The starting design is an antibody Fv set against a DUF1330 domain-containing protein from Pseudomonadota, or possibly one domain of it.

Target: MTDRYILVNGKVKPEPDLLKWTAWFEAADRQVARTTCGEYVVSTVFLGEDHSFGEGPPLIFETMVFPLGEWNQQDMNRYSTLEQAKAGHADMVKNWTGGKS

Starting design: VH: QVQLVESGGVVVQPGGSLRLSCAASGFTFSSAVMHWVRQAPGKGLEWVSLIDPRGSEIHYSDSVKGRFTISRDNSKNSLYLQMNSLRTEDTALYYCAKLERGRSFYDLTLAWGQGTLVTVSS VL: QSVLTQPPSASGTPGQRVTISCSGSSAWDERITINWYQHLPGTAPKLLIYSNNKRPSGVPDRFSGSKSGTSASLAISGLQSEDEADYYCAAGVSYILVVFGGGTKLTVL

Predicted structure:
Amino acid sequence: MTDRYILVNGKVKPEPDLLKWTAWFEAADRQVARTTCGEYVVSTVFLGEDHSFGEGPPLIFETMVFPLGEWNQQDMNRYSTLEQAKAGHADMVKNWTGGKS
Amino acid sequence: QVQLVESGGVVVQPGGSLRLSCAASGFTFSSAVMHWVRQAPGKGLEWVSLIDPRGSEIHYSDSVKGRFTISRDNSKNSLYLQMNSLRTEDTALYYCAKLERGRSFYDLTLAWGQGTLVTVSS
Amino acid sequence: QSVLTQPPSASGTPGQRVTISCSGSSAWDERITINWYQHLPGTAPKLLIYSNNKRPSGVPDRFSGSKSGTSASLAISGLQSEDEADYYCAAGVSYILVVFGGGTKLTVL
């Protein structure tokens, strides 16, 4: 079973009702950070669904790197907390600073 | 090739019950998320219910919650929809659908059956 | 409730280019992709476009899709009488749920 969460004032809260979760997901500002690094975008968001699938702490934040203007994953990390996501975003930007890799 | 064949749609009176079946082939049924989607006359597509591969995650639209039950039998490659306390607004073409996943988490499409017609009428 | 907004109808004459818009939530990002289905009532819906702009095998290249920000578009060039159908945009908004637009009835005059 996929565990689902919402973000309320920076705090992660469970939301087991799929329709309520979906309504929140579609209305919410889920962006943690977004940085353009030359031809690439580093995008960190709250996913709201647990990608650990119950194995350890929930993985509900994600940084992804893709080319500007196209959805083609080049790099990715996932995190359990907002603070981890912010730090992970900064690290990913450092790794991709300087353009093409 | 994904093949989904729905059956069981008939004319039934309000308050009645009906069970729809969907026979699946051409893919590993036991690994697929399955949906029911319906279209009432003159209306758009409406999601009805979904069930995960193991039957451990099940969801319903508010319009059918408490009246309809989705189930699956992985040994028979079959998906079911038990419909109780039927109302005239449940009149629709009911589609069985398989969730298709792309390369990313939200890259989802549906593969569809031909549908089975349920008419709820006095 | 559907957060994907489509015009209820569209029309064109044979040979024209017609576009059908689909507006999604302003809160989503590049991870959300738009798909398009062609639906003749009484038949199975047919996938026309997936991942914003990709065509499955067997779909003519006169059908094209695009997405910019929270807006998506289905374009049909060289309009033919058999293109008269209902068209739905759709998106995955969770690991397991696909949501649909309200649909656009395309009339070929």
């Amino acid at each position: 079973m996929t565990d689902r969460y919402i973000l309320v004032n920076g705090k992660v809260k469970p939301e087991p009702d799929l329709l309520k979760w979906t309504a929140w997901f579609e209305a919410a500002d889920r962006q943690v950070a977004r940085t353009t690094c030359g031809e690439y975008v580093v995008s960190t968001v709250f996913l709201g669904e647990d990608h650990s699938f119950g194995e350890g702490p929930p993985l509900i934040f994600e940084t992804m790197v893709f080319p500007l203007g196209e959805w083609n994953q080049q790099d990715m990390n996932r995190y359990s907390t907002l603070e981890q996501a912010k730090a992970g975003h900064a690290d990913m930007v450092k790794n991709w600073t300087g353009g093409k890799s | 090739q994904v093949q989904l064949v729905e059956s069981g749609g008939v004319v039934v009176q309000p308050g009645g019950s009906l069970r729809l079946s969907c026979a699946a082939s051409g893919f590993t049924f036991s690994s697929a998320v399955m949906h029911w989607v319906r279209q009432a006359p003159g209306k758009g597509l409406e999601w009805v219910s979904l069930i995960d591969p193991r039957g451990s995650e099940i969801h319903y639209s508010d319009s059918v919650k408490g009246r309809f039950t989705i189930s699956r039998d992985n040994s028979k490659n079959s998906l079911y929809l038990q419909m109780n306390s039927l109302r005239t607004e449940d009149t629709a073409l009911y589609y069985c659908a398989k969730l298709e996943r792309g390369r990313s988490f939200y890259d989802l499409t549906l593969a569809w059956g031909q549908g089975t017609l349920v008419t709820v009428s006095s | 409730q559907s957060v994907l907004t489509q015009p209820p109808s569209a029309s064109g004459t044979p040979g024209q280019r017609v576009t059908i818009s689909c507006s999604g939530s302003s809160a989503w990002d590049e991870r959300i992709t738009i798909n398009w289905y062609q639906h003749l009532p009484g038949t199975a819906p047919k996938l026309l476009i997936y991942s914003n702009n990709k065509r499955p095998s067997g779909v003519p290249d006169r059908f094209s899709g695009s997405k910019s920000g929270t807006s998506a578009s289905l374009a049909i060039s060289g309009l033919q009488s058999e293109d008269e159908a209902d068209y739905y945009c759709a998106a995955g908004v969770s690991y397991i749920l696909v949501v649909f637009g309200g649909g656009t009835k395309l009339t070929v005059l």

Antibody residues carry HC or LC for the heavy or light chain and are numbered sequentially along each; residues without a chain label belong to the target. All structures and outcomes here are computed, and none has been measured at the bench.

The light chain covers much of the site. In CDR-L1, LC Asp29, LC Glu30 and LC Arg31 form salt bridges with Arg30, Arg34 and Glu62, while CDR-L3 lies along the helical stretch from Leu18 to Glu26. CDR-H2 meets the target's N-terminus, where HC Glu57 pairs with Arg4, and CDR-H3 reaches the loop bearing Glu49 and His51. Each mutant is compared with the template, meaning the best design so far.

HC Ser104Arg, in CDR-H3, scores level with the template. The serine only grazes Trp71, and the arginine merely brushes Trp71 and Met64. Extra length and a positive charge bring no firm contact, and the serine stays.

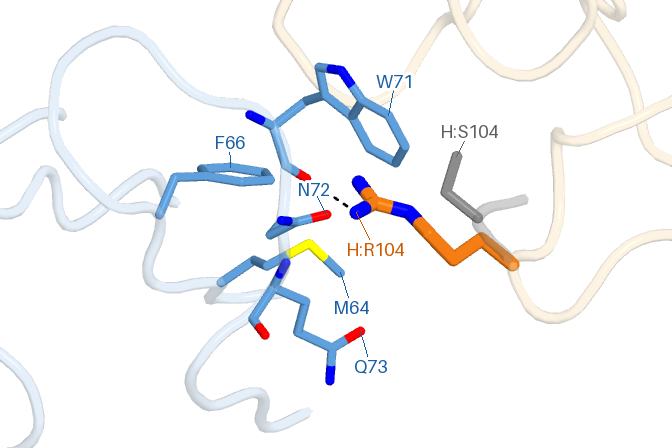
HC Ser104Arg near Met64 and Trp71, with the old side chain in gray, the new one in orange and target residues in blue. Each close-up shows one of several predicted models, with close polar atoms joined by dashes; only those that persist from model to model count as bonds in the text.

With LC Leu97Gly, predicted affinity decreases sharply. This CDR-L3 leucine rests against Leu18 and Thr22, whereas glycine keeps no lasting contact. Losing that nonpolar cover, and perhaps loosening the loop, probably explains the drop. The leucine is retained.

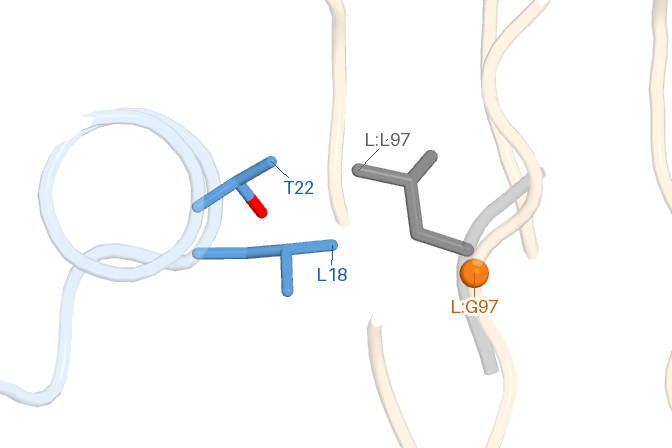
LC Leu97Gly beside Leu18 and Thr22.

HC Tyr106Phe ranks about the same as the template and is not adopted. The ring still meets Phe25, but without its hydroxyl it cannot hydrogen-bond to the backbone of Leu47. That bond seems dispensable, or is offset by new contacts such as HC Phe105 against Arg78.

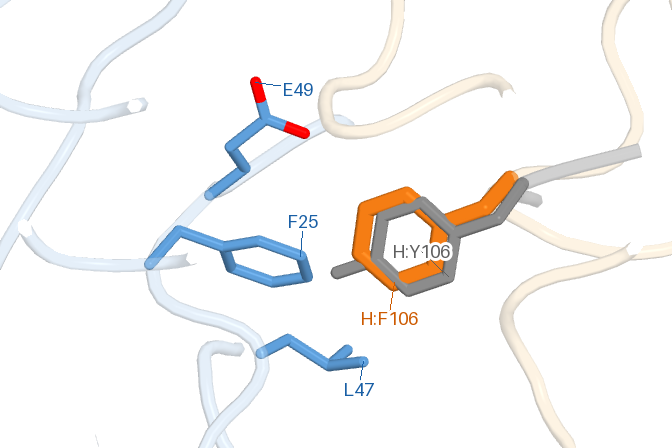
HC Tyr106Phe with Phe25, Leu47 and Glu49.

HC Leu50Tyr scores far below the template. The CDR-H2 leucine makes only glancing contact with Leu18, and with tyrosine the complex cannot be modelled reliably. A bulky ring may not fit at the base of this loop, so the leucine remains.

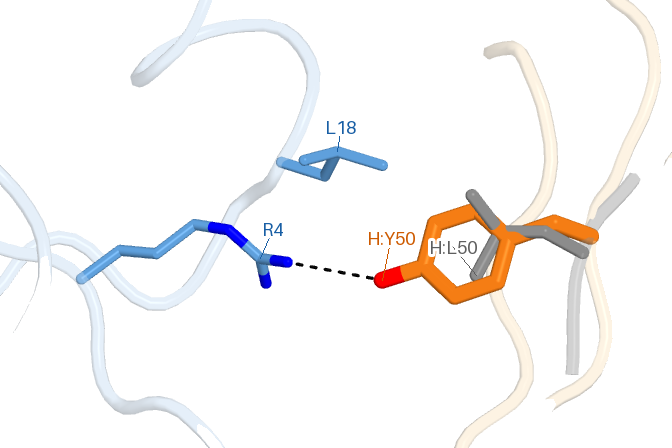
HC Leu50Tyr near Arg4 and Leu18.

The double mutant HC Ser56Asn with LC Ser94Val ranks much worse and is dropped. HC position 56 skims Met1 with either side chain, while the valine keeps the serine's contact with Trp21 and adds Leu18 and Glu49. These contacts do not explain the loss, and neither substitution can be blamed alone.

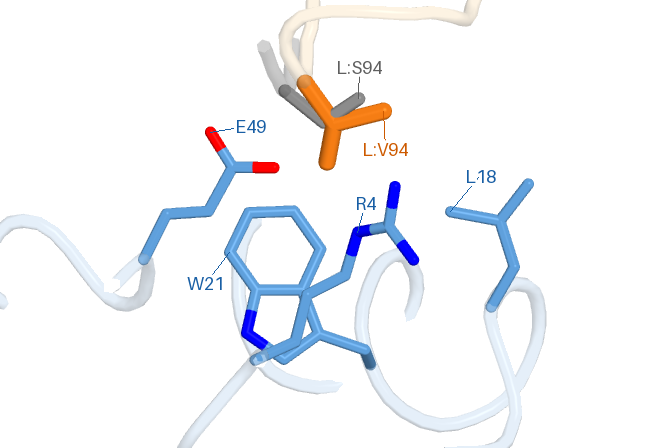
LC Ser94Val among Leu18, Trp21 and Glu49.

Predicted affinity decreases for LC Asp29Gln with LC Tyr95Val. The neutral glutamine gives up the salt bridge to Arg30 and only grazes Gln31 and Arg34. The valine keeps the backbone hydrogen bond to Glu49 and leans on that residue, but loses the tyrosine's contact with Phe53. Either loss could contribute, and the template is unchanged.

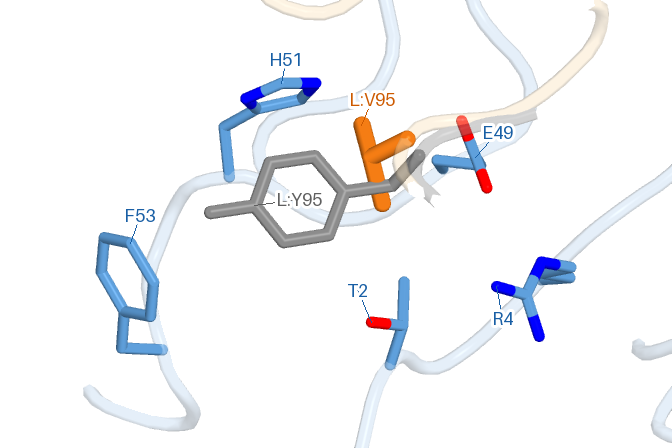
LC Tyr95Val near Glu49, His51 and Phe53.

HC Phe105Arg ranks worse than the template. The phenylalanine lies against Glu49 and His51; the arginine touches and hydrogen-bonds to His51, but loses Glu49 despite their opposite charges. The salt bridge from LC Asp29 to Arg30 also disappears. A flat ring appears to suit this loop better than a flexible cation, and it is kept.

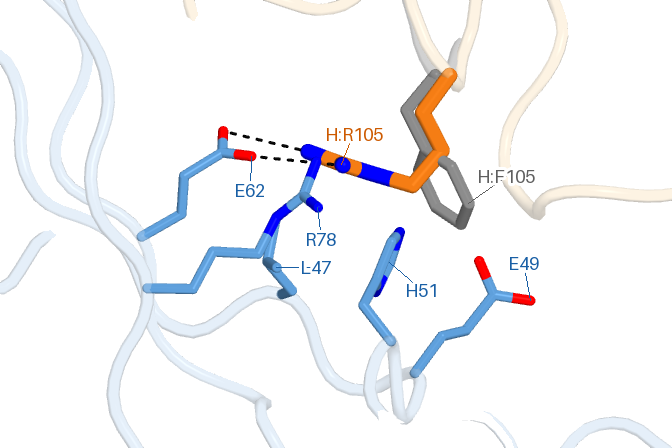
HC Phe105Arg with Glu49 and His51.

HC Ser56Pro leaves predicted affinity essentially unchanged. The serine's faint contact with Met1 vanishes, suggesting that it contributes little and that CDR-H2 tolerates a rigid residue here. The proline is not carried forward.

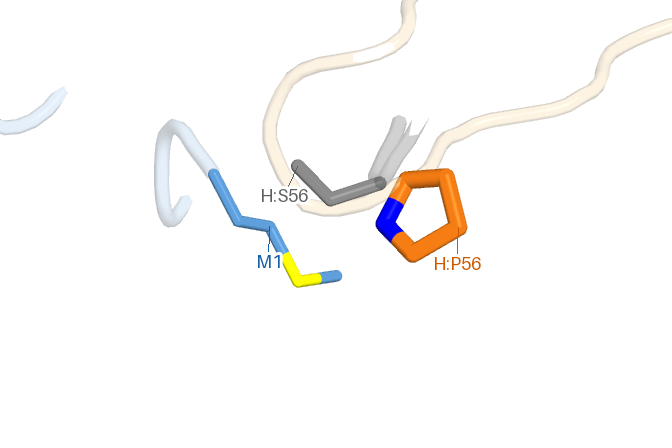
HC Ser56Pro beside Met1.

Combining HC Tyr106Ile with LC Arg31Pro gives a mutant that scores far below the template, with no dependable model of the complex. The tyrosine's contacts are Phe25 and Leu47. The arginine pairs with Glu62, hydrogen-bonds to Ser43 and lies across Val45 and Trp71, a network proline cannot reproduce. That is a plausible cause, though the isoleucine may share the blame. Both substitutions are discarded.

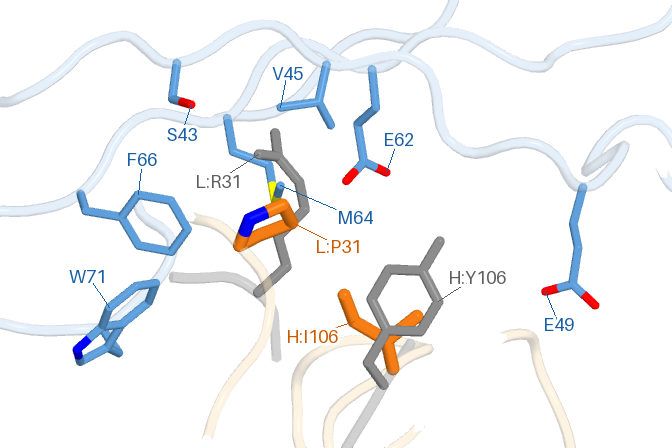
LC Arg31Pro and HC Tyr106Ile, with Ser43, Val45, Glu49, Glu62 and Trp71.

LC Thr33Leu with LC Tyr95Phe ranks better and becomes the template. The threonine has no stable contact, but the longer, nonpolar leucine reaches Trp71. The phenylalanine keeps both Phe53 and the backbone hydrogen bond to Glu49, and also settles against Thr2, Glu49, Asp50 and His51. Broader packing at either site could explain the gain, which comes even though the LC Asp29 salt bridge is lost in this model.

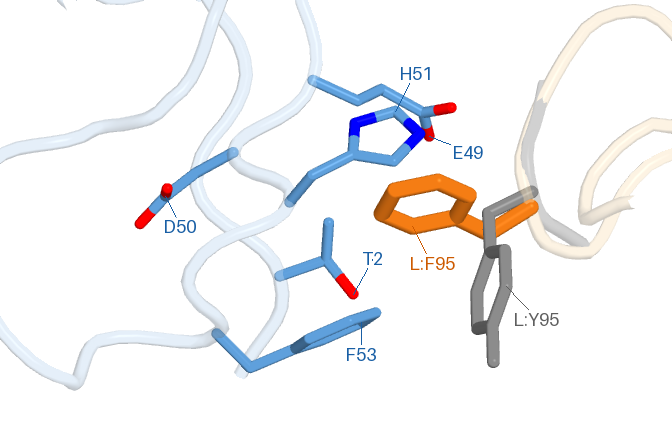
LC Tyr95Phe among Thr2, Glu49, Asp50, His51 and Phe53.

LC Glu30Met with LC Val93Trp scores on a par with the new template and is set aside. The methionine keeps Phe66 but loses Trp71 and the glutamate's salt bridge to Arg34. The tryptophan adds Thr22 and Glu26 to the valine's contact with Phe25. A loss and a gain may cancel, or both may be minor.

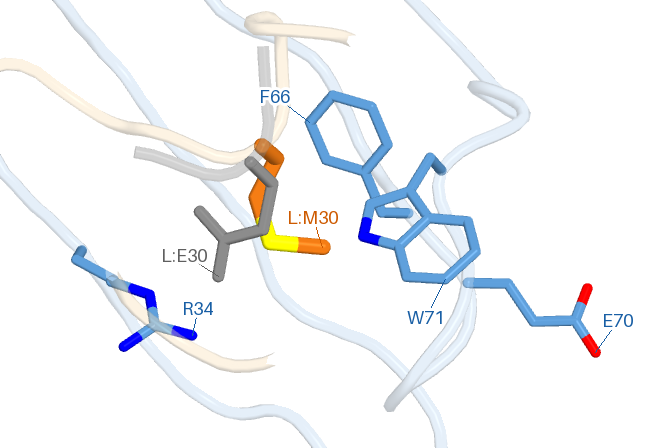
LC Glu30Met near Arg34, Phe66 and Trp71.

Predicted affinity increases with HC Ser104Tyr, and this mutant takes over as the template. Where serine hardly reaches Trp71, the tyrosine rests on both Met64 and Trp71 and hydrogen-bonds to Glu62. Since arginine brought no benefit here, length alone seems insufficient. A ring with a polar tip matches a nonpolar patch bordered by a carboxylate.

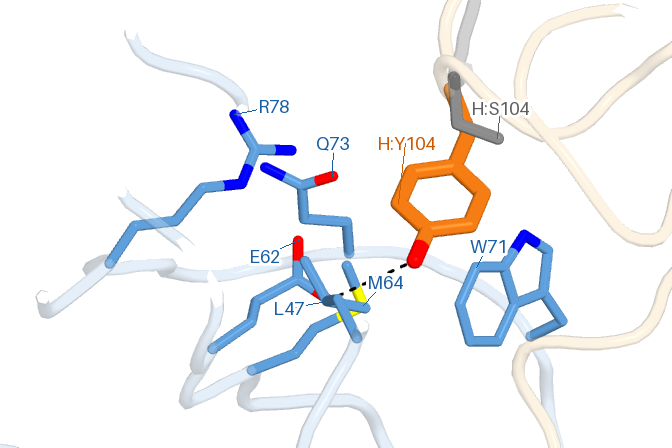
HC Ser104Tyr with Glu62, Met64 and Trp71.

LC Arg31Lys with LC Leu33Ile ranks far worse and is not kept. Lysine preserves the charge but leaves Ser43, Val45, Glu62 and Trp71 for Phe25 and Leu47, and the isoleucine only brushes Trp71. Arginine's flat, branched head can bridge partners that a single amino group may not, although the two substitutions cannot be separated here.

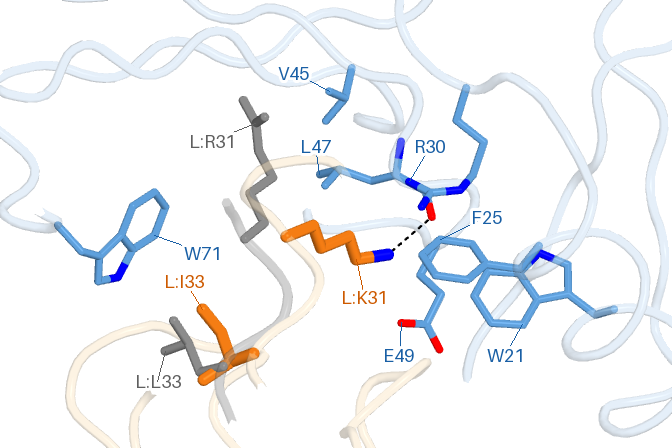
LC Arg31Lys and LC Leu33Ile, with Phe25, Val45, Leu47 and Trp71.

HC His59Trp scores above the template and replaces it. The CDR-H2 histidine touches only Leu18, whereas the larger indole spans Met1, Asp17 and Leu18. This wider cover probably accounts for the gain, even as LC Leu97 loses its own contact with Leu18.

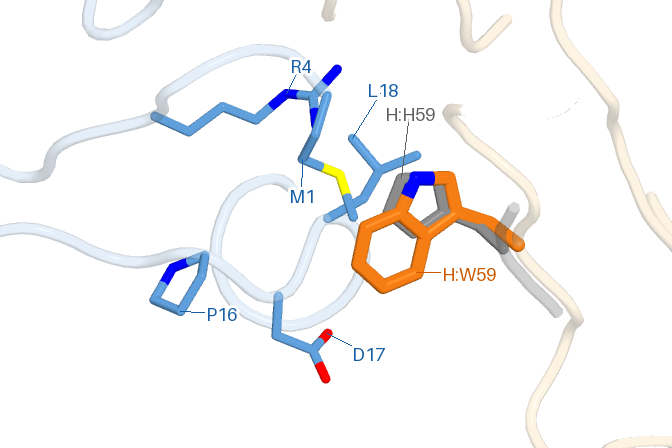
HC His59Trp with Met1, Asp17 and Leu18.

For LC Phe95Asn, predicted affinity holds roughly steady, so the phenylalanine stays. The asparagine gives up Asp50, His51 and Phe53 but hydrogen-bonds to Thr2 and Arg4, and the backbone bond to Glu49 persists. Polar contacts can apparently stand in for ring packing here.

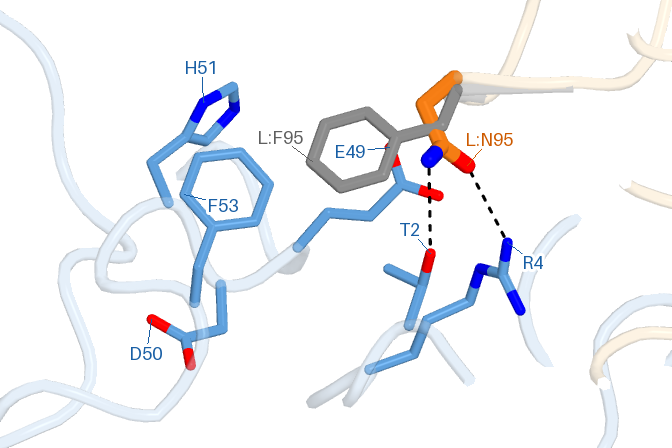
LC Phe95Asn with Thr2, Arg4, Glu49 and Phe53.

HC Tyr104Ala scores far below the template and is rejected. Alanine cannot reach Glu62, Met64 or Trp71, and contacts elsewhere fade too, including HC Trp59 with Met1 and LC Val93 with Phe25. The tyrosine may therefore steady the wider interface as well as fill its own site.

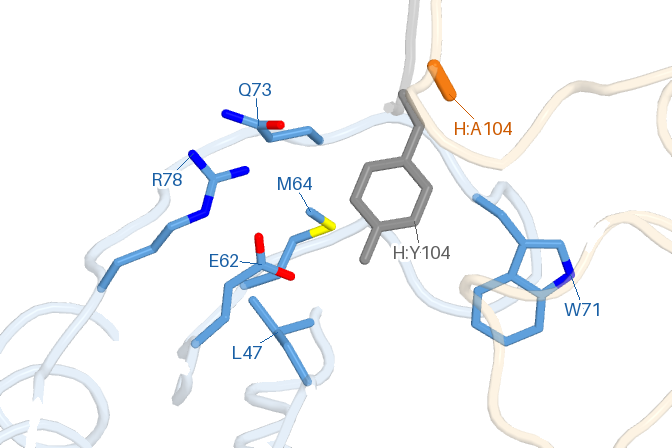
HC Tyr104Ala near Glu62, Met64 and Trp71.

The best design overall carries HC His59Trp, HC Ser104Tyr, LC Thr33Leu and LC Tyr95Phe. It ranks far better than the starting design, and its interface is predicted with confidence.

Final design: VH: QVQLVESGGVVVQPGGSLRLSCAASGFTFSSAVMHWVRQAPGKGLEWVSLIDPRGSEIWYSDSVKGRFTISRDNSKNSLYLQMNSLRTEDTALYYCAKLERGRYFYDLTLAWGQGTLVTVSS VL: QSVLTQPPSASGTPGQRVTISCSGSSAWDERILINWYQHLPGTAPKLLIYSNNKRPSGVPDRFSGSKSGTSASLAISGLQSEDEADYYCAAGVSFILVVFGGGTKLTVL

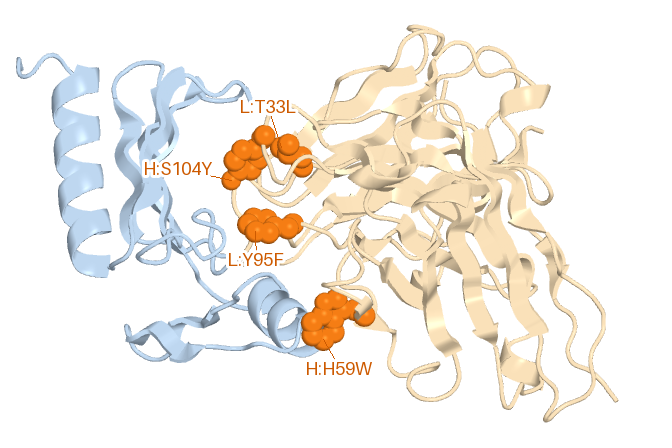
The whole final complex, with the target in pale blue, the binder in pale orange and the side chains that differ from the start as orange spheres.

The predictions favor a binder that covers the patch around Glu62, Met64 and Trp71. Tyrosine at HC 104 has the clearest support, offering both a ring and a hydrogen bond. Arginine at LC 31 and leucine at LC 33 work on the same patch, though their evidence comes from paired substitutions. Around Leu18 and Thr22, the models prefer substantial nonpolar side chains: tryptophan at HC 59 and leucine at LC 97. Along the loop from Glu49 to Phe53, they favor phenylalanine over arginine at HC 105, while LC 95 accepts phenylalanine or asparagine, each with a backbone hydrogen bond to Glu49. The salt bridges from HC Glu57, LC Asp29 and LC Glu30 are present in the final model, but none is shown to be essential.

The predictions argue against trimming HC 104 or LC 97, placing a bulky ring at HC 50, or assuming that lysine can replace arginine at LC 31. They leave more freedom at HC 56, which tolerates proline, and at HC 106, where phenylalanine does about as well as tyrosine in the starting design.